Our target was the bacterial regulatory protein RecX, with this sequence: MVQRYRRAPTSKSPKQPNQQKSDPWAYLMLLLRYRPRSIAEARQRMTEQGFDHDMIEAAIQQAVATDQLDDAAFAKLWVRDRMWHHPLSRAAISQELRGKGIHPDLISGTLSSEYPAVREIELATGLAEERIRRIRGISPDKRRNRLMAFLARRGFSQNLIYQVVKTVEKDLDHDD

We began with this 65-residue minibinder: MSRYLRRLARRYRQGRYRDMFNHSIFHDDPEEPPPPEPEDEEEPPLTLKELLELFEDMRELHFRQ

The site combined a hydrophobic patch around target Pro36, Phe74 and Leu77 with several arginines, Asp81 and Trp84. The binder covered it with a long loop and its second helix. Every structure and outcome here was computed, and none was measured. Each mutant was compared with the best design up to then, which I'll call the parent.

## Mutant 1

The form with Leu48 to Met and Arg59 to Leu was predicted to grip the target more tightly, and became the parent. On the binder's helix, flexible Met48 kept leucine's contacts and added target Asp67, Gln68 and Phe74. Leu59 still rested on target Trp84 without putting a positive charge beside Arg80. Either change could have helped.

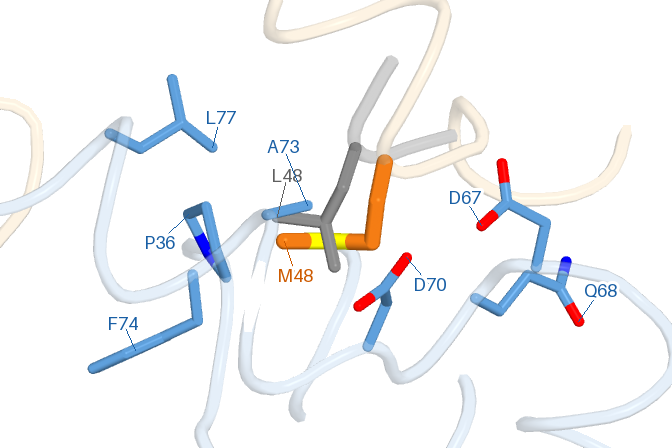
Leu48 to Met near target Pro36, Asp67 and Phe74, with the old side chain gray, the new one orange and target residues blue. Only one of the repeated predictions is pictured each time, with dashes for its possible hydrogen bonds; the text goes by what most predictions agree on, which may be fewer bonds.

## Mutant 2

Next came His27 to Asp and Met48 to Leu. Predicted affinity worsened sharply. Leu48 gave up most of methionine's packing, while loop residue 27 traded a backbone hydrogen bond to target Arg35 for a salt bridge with Arg82.

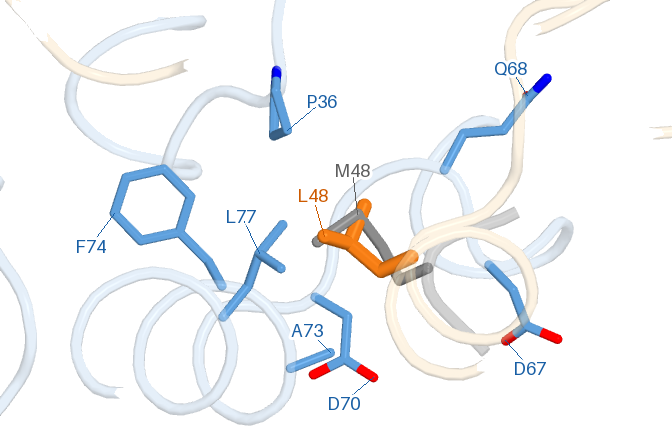
Met48 to Leu near target Pro36, Ala73 and Phe74.

## Mutant 3

As a result of Glu41 to Gln, Glu43 to Leu and Asp57 to Ala, the binder's computed affinity increased, making this the parent. Loop residue 43 kept its backbone hydrogen bond to target Arg33, and the other two had no lasting contact before or after. The contacts offered little explanation.

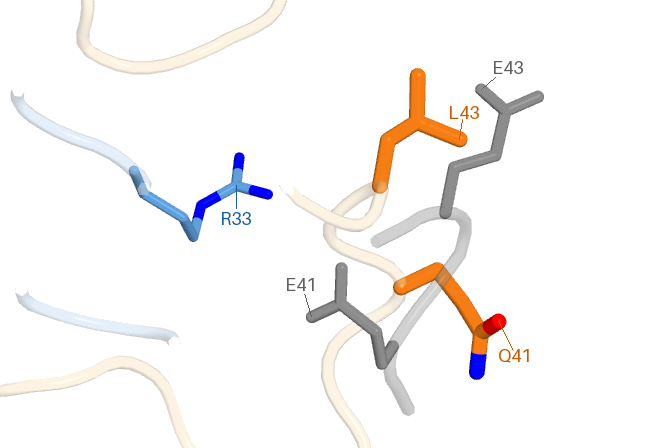
Binder changes Glu43 to Leu and Glu41 to Gln, with target Arg33.

## Mutant 4

When Ser24 to Arg, Phe26 to Leu and His27 to Trp entered the parent's loop, modelled binding declined steeply. Phe26 had nestled against target Pro36, Phe74, Leu77, Trp78 and Asp81; leucine held none of them. The binder shifted, Trp27 only grazed target Arg35, and residue 24 swapped its hydrogen bond to target Asp81 for a salt bridge with Glu96.

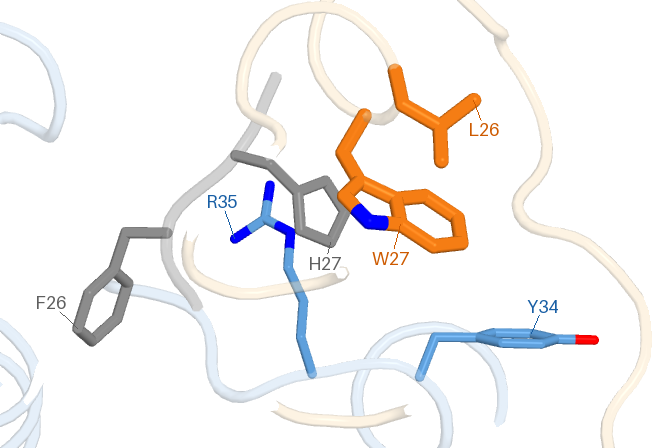
Phe26 to Leu and His27 to Trp with target Tyr34 and Arg35, the old binder overlaid on the new pose.

## Mutant 5

Phe26 to Leu, Met48 to Tyr and Leu52 to Val were together predicted to be strongly affinity-reducing. All three original side chains had lain on the hydrophobic patch, so reshaping them may have spoiled the fit. The mutant could not be placed reliably, leaving no new contacts to interpret.

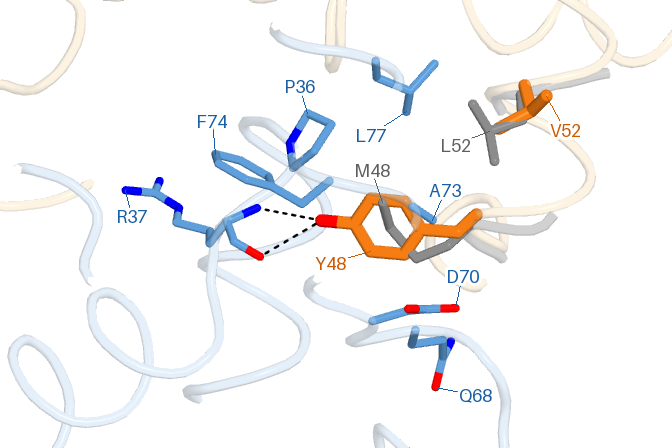
Met48 to Tyr and Leu52 to Val, with target Pro36, Ala73, Phe74 and Leu77.

## Mutant 6

The binder carrying Pro36 to Ile and Phe55 to His was expected to grip less tightly. Its loop residue 36 touched target Gln20 either way. On the helix, His55 kept target Leu77 and Arg80 but lost phenylalanine's packing against Asp81 and Trp84, a possible source of the decline.

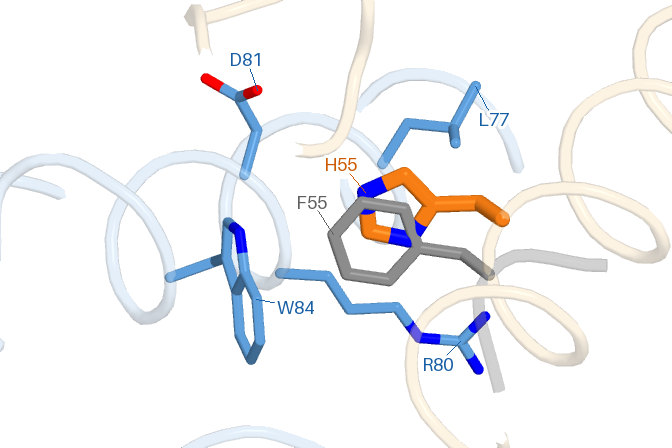
Phe55 to His with target Leu77, Arg80, Asp81 and Trp84.

## Mutant 7

Then came Phe26 to Leu, Asp29 to Glu and Phe55 to Met. Computed affinity worsened greatly. The binder moved, Leu26 again found no stable partner, and Met55 lost target Trp84. Glu29 still formed salt bridges, though with target Arg35 and Arg37 in place of Arg37 and Arg45.

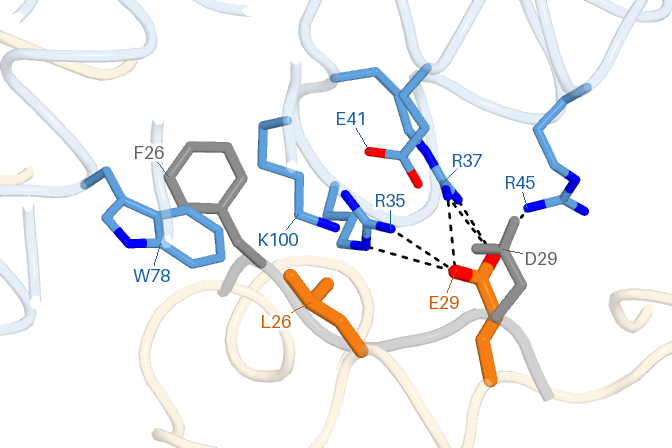
Phe26 to Leu and Asp29 to Glu with target Arg35, Arg37, Arg45 and Trp78, the old binder overlaid on the new pose.

## Mutant 8

With Phe21 to Leu, Ser24 to Gly and Glu56 to Ser, predicted affinity decreased. Leu21 preserved the contacts with target Trp84, and Ser56 gained a hydrogen bond to target Arg80. Gly24, however, lost serine's hydrogen bond to target Asp81 and may have loosened the loop.

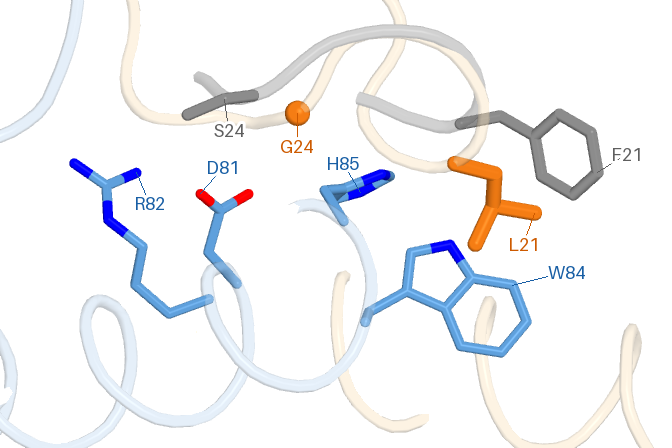
Phe21 to Leu and Ser24 to Gly near target Asp81, Trp84 and His85.

## Mutant 9

When Tyr17 to Phe, Ile25 to Glu and Phe55 to Asn were introduced, modelled binding fell sharply. In a shifted pose, Phe17 left target Arg33 and Tyr34, and Asn55 left target Asp81 and Trp84. Glu25 lost isoleucine's packing against target Pro36 and Leu77, nonpolar partners probably ill suited to a charge.

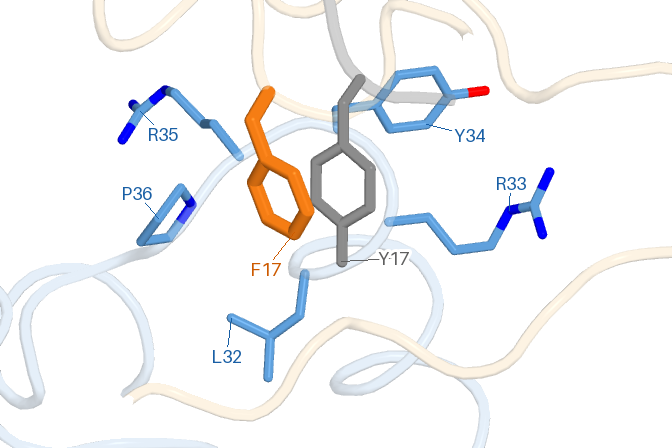
Tyr17 to Phe with target Arg33, Tyr34, Arg35 and Pro36.

## Mutant 10

The prediction for Tyr17 to Gly with Asp28 to Pro was reduced affinity. Glycine removed the ring that had lain along target Arg33, Tyr34 and Arg35. Binder residue 28 had no persistent contact in either form, though proline could have altered the loop's shape.

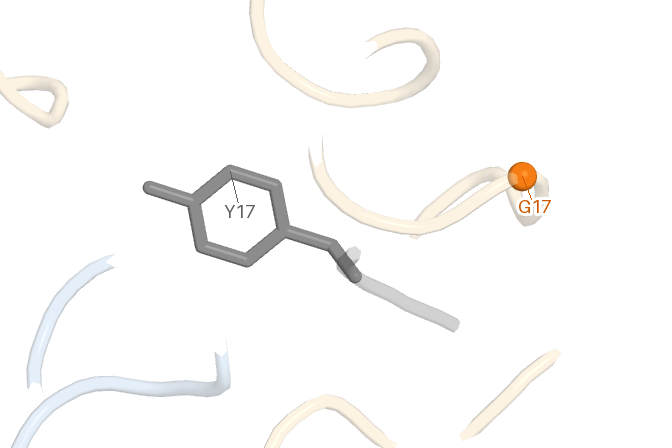
Tyr17 to Gly, the old binder overlaid on the new pose, with no target residue near enough to draw.

## Mutant 11

The form with Pro38 to Val, Leu43 to Met and Phe55 to Leu was predicted to hold the target less tightly. Leu55 no longer reached target Asp81 or Trp84, suggesting that hydrophobicity alone was insufficient there. Met43 lost the backbone hydrogen bond to target Arg33, and binder residue 38 remained uninvolved.

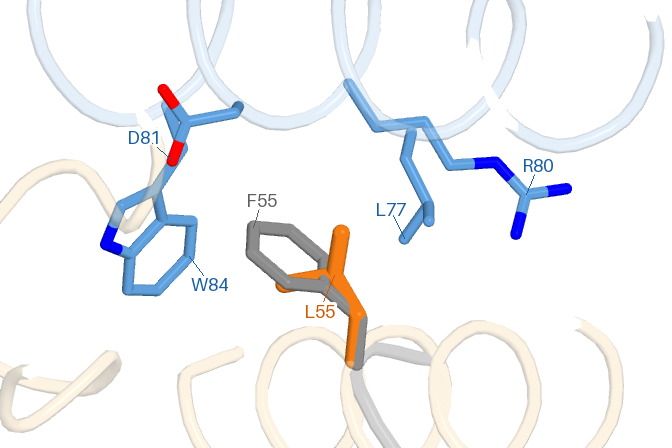
Phe55 to Leu with target Leu77, Arg80, Asp81 and Trp84.

## Mutant 12

Here the changes were Asp29 to Tyr, Glu42 to Gln and Thr47 to Leu. Expected affinity worsened severely. Losing two loop acids removed salt bridges to target Arg37, Arg45 and Arg33, plausibly a heavy cost on such a basic surface. Binder residue 47 moved from target Asp67 to Gln68.

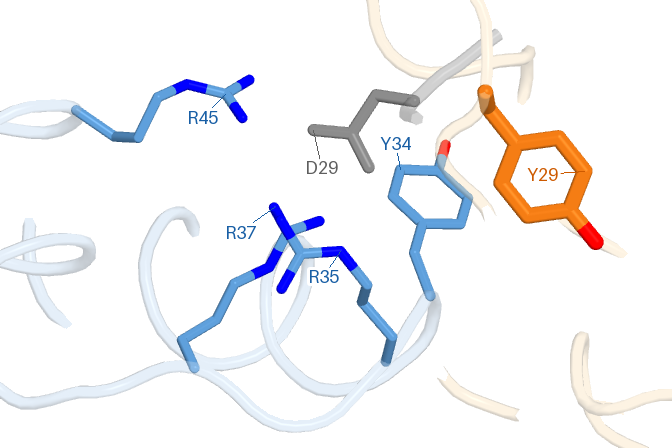
Asp29 to Tyr with target Arg35, Arg37 and Arg45.

## Mutant 13

As a result of Asp29 to Asn, Leu43 to Arg and Leu51 to Asn, computed affinity dropped steeply. Binder residues 43 and 51 kept their contacts, but the pose shifted and Asn29 lost target Arg37 and Arg45. Since asparagine resembles aspartate in size, the missing charge was a likely contributor.

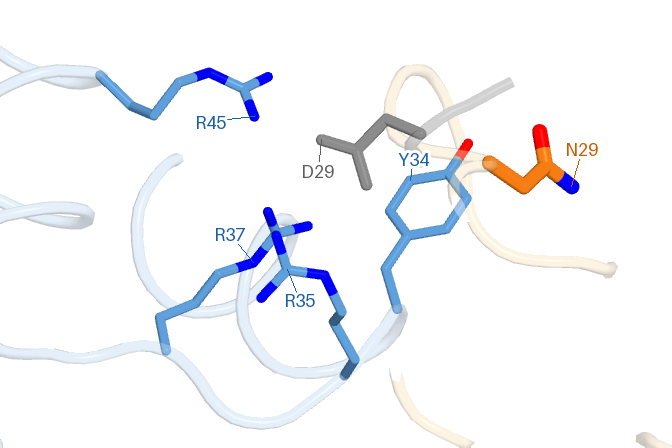
Asp29 to Asn with target Arg35, Arg37 and Arg45.

## Mutant 14

When Arg16 to Ala and Pro45 to Val entered the loop, predicted binding declined. Val45 kept proline's contacts and added target Gln68. Ala16 lost target Arg33, although it still touched Tyr34, and that loss may have outweighed the gain.

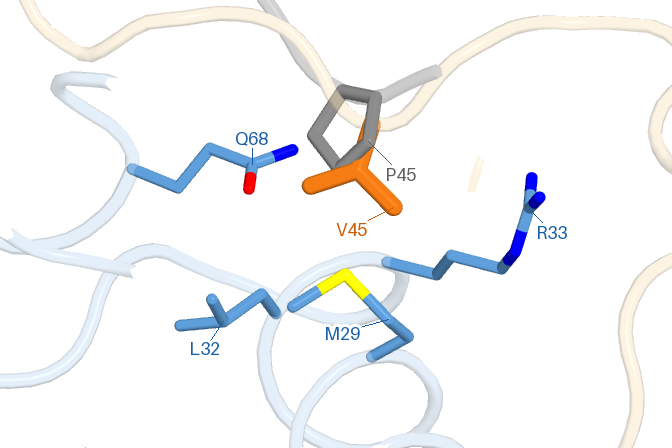
Binder Pro45 to Val beside target Met29, Leu32, Arg33 and Gln68.

## Mutant 15

Phe55 to His with Phe63 to Arg was predicted to be affinity-enhancing, and this mutant became the parent. His55 kept all four of phenylalanine's partners and added a hydrogen bond to target Asp81. Arg63 approached target Arg119, a pairing of like charges that explained no gain. Histidine had sat differently in mutant 6, so its value apparently depended on the accompanying change.

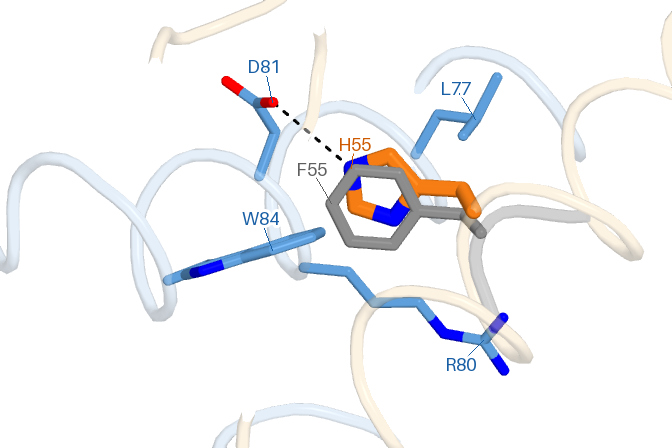
Phe55 to His with target Leu77, Arg80, Asp81 and Trp84.

## Mutant 16

The form with Arg16 to Asp and Met20 to Trp was modelled as gripping far less tightly. You might expect an acid to suit target Arg33, but Asp16 lost both it and Tyr34, and neighbouring binder Tyr17 lost its packing too. Trp20 kept the backbone hydrogen bond to target His85. Arginine's reach may have mattered more than its charge.

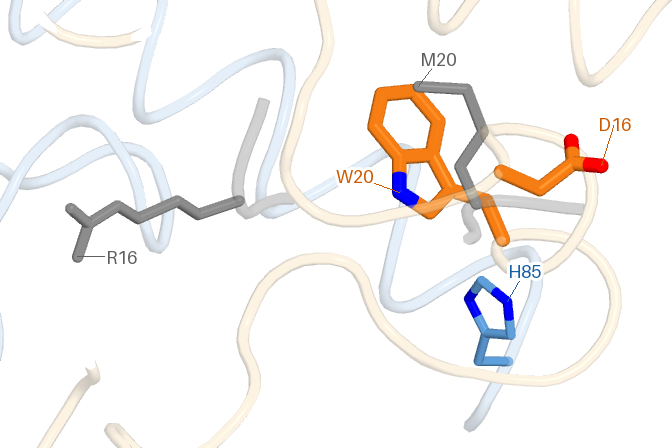
Arg16 to Asp and Met20 to Trp with target His85, the old binder overlaid on the new pose.

## What the predictions favored

Mutant 15 was the best overall, with far better predicted binding than the start. It carried Glu41 to Gln, Glu43 to Leu, Leu48 to Met, Phe55 to His, Asp57 to Ala, Arg59 to Leu and Phe63 to Arg.

Its sequence was: MSRYLRRLARRYRQGRYRDMFNHSIFHDDPEEPPPPEPEDQELPPLTMKELLELHEAMLELHRRQ

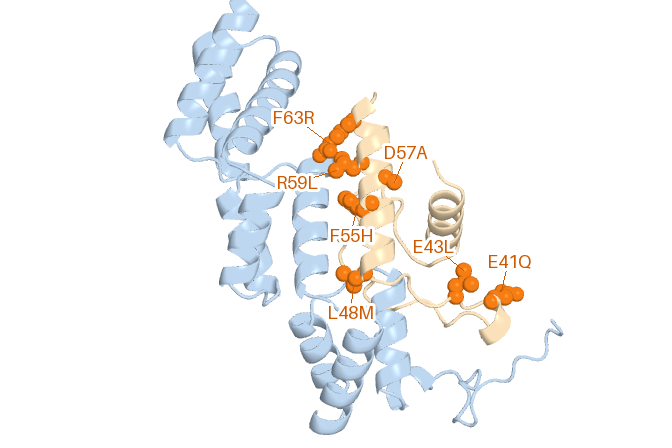
The final complex, with the target pale blue, the binder pale orange and side chains differing from the start as orange spheres.

Because changes always came in groups, the lessons for single positions are inferences. On the binder's helix, the predictions favored Met48 and Leu52 against the hydrophobic patch, and uncharged Leu59 against target Trp84. Position 55 did best with a ring reaching target Asp81 and Trp84, either phenylalanine or, in one setting, histidine.

In the loop, they favored aromatic Phe26 and nonpolar Ile25 on that same patch, and Ser24 hydrogen bonding to target Asp81. They also favored long Arg16 and aromatic Tyr17 along target Arg33 and Tyr34, and acidic Asp29 paired with target Arg37 and Arg45. The things to avoid, on this evidence, were leucine at 26, a neutral residue at 29, nonaromatic side chains at 55, and short ones at 16 or 17.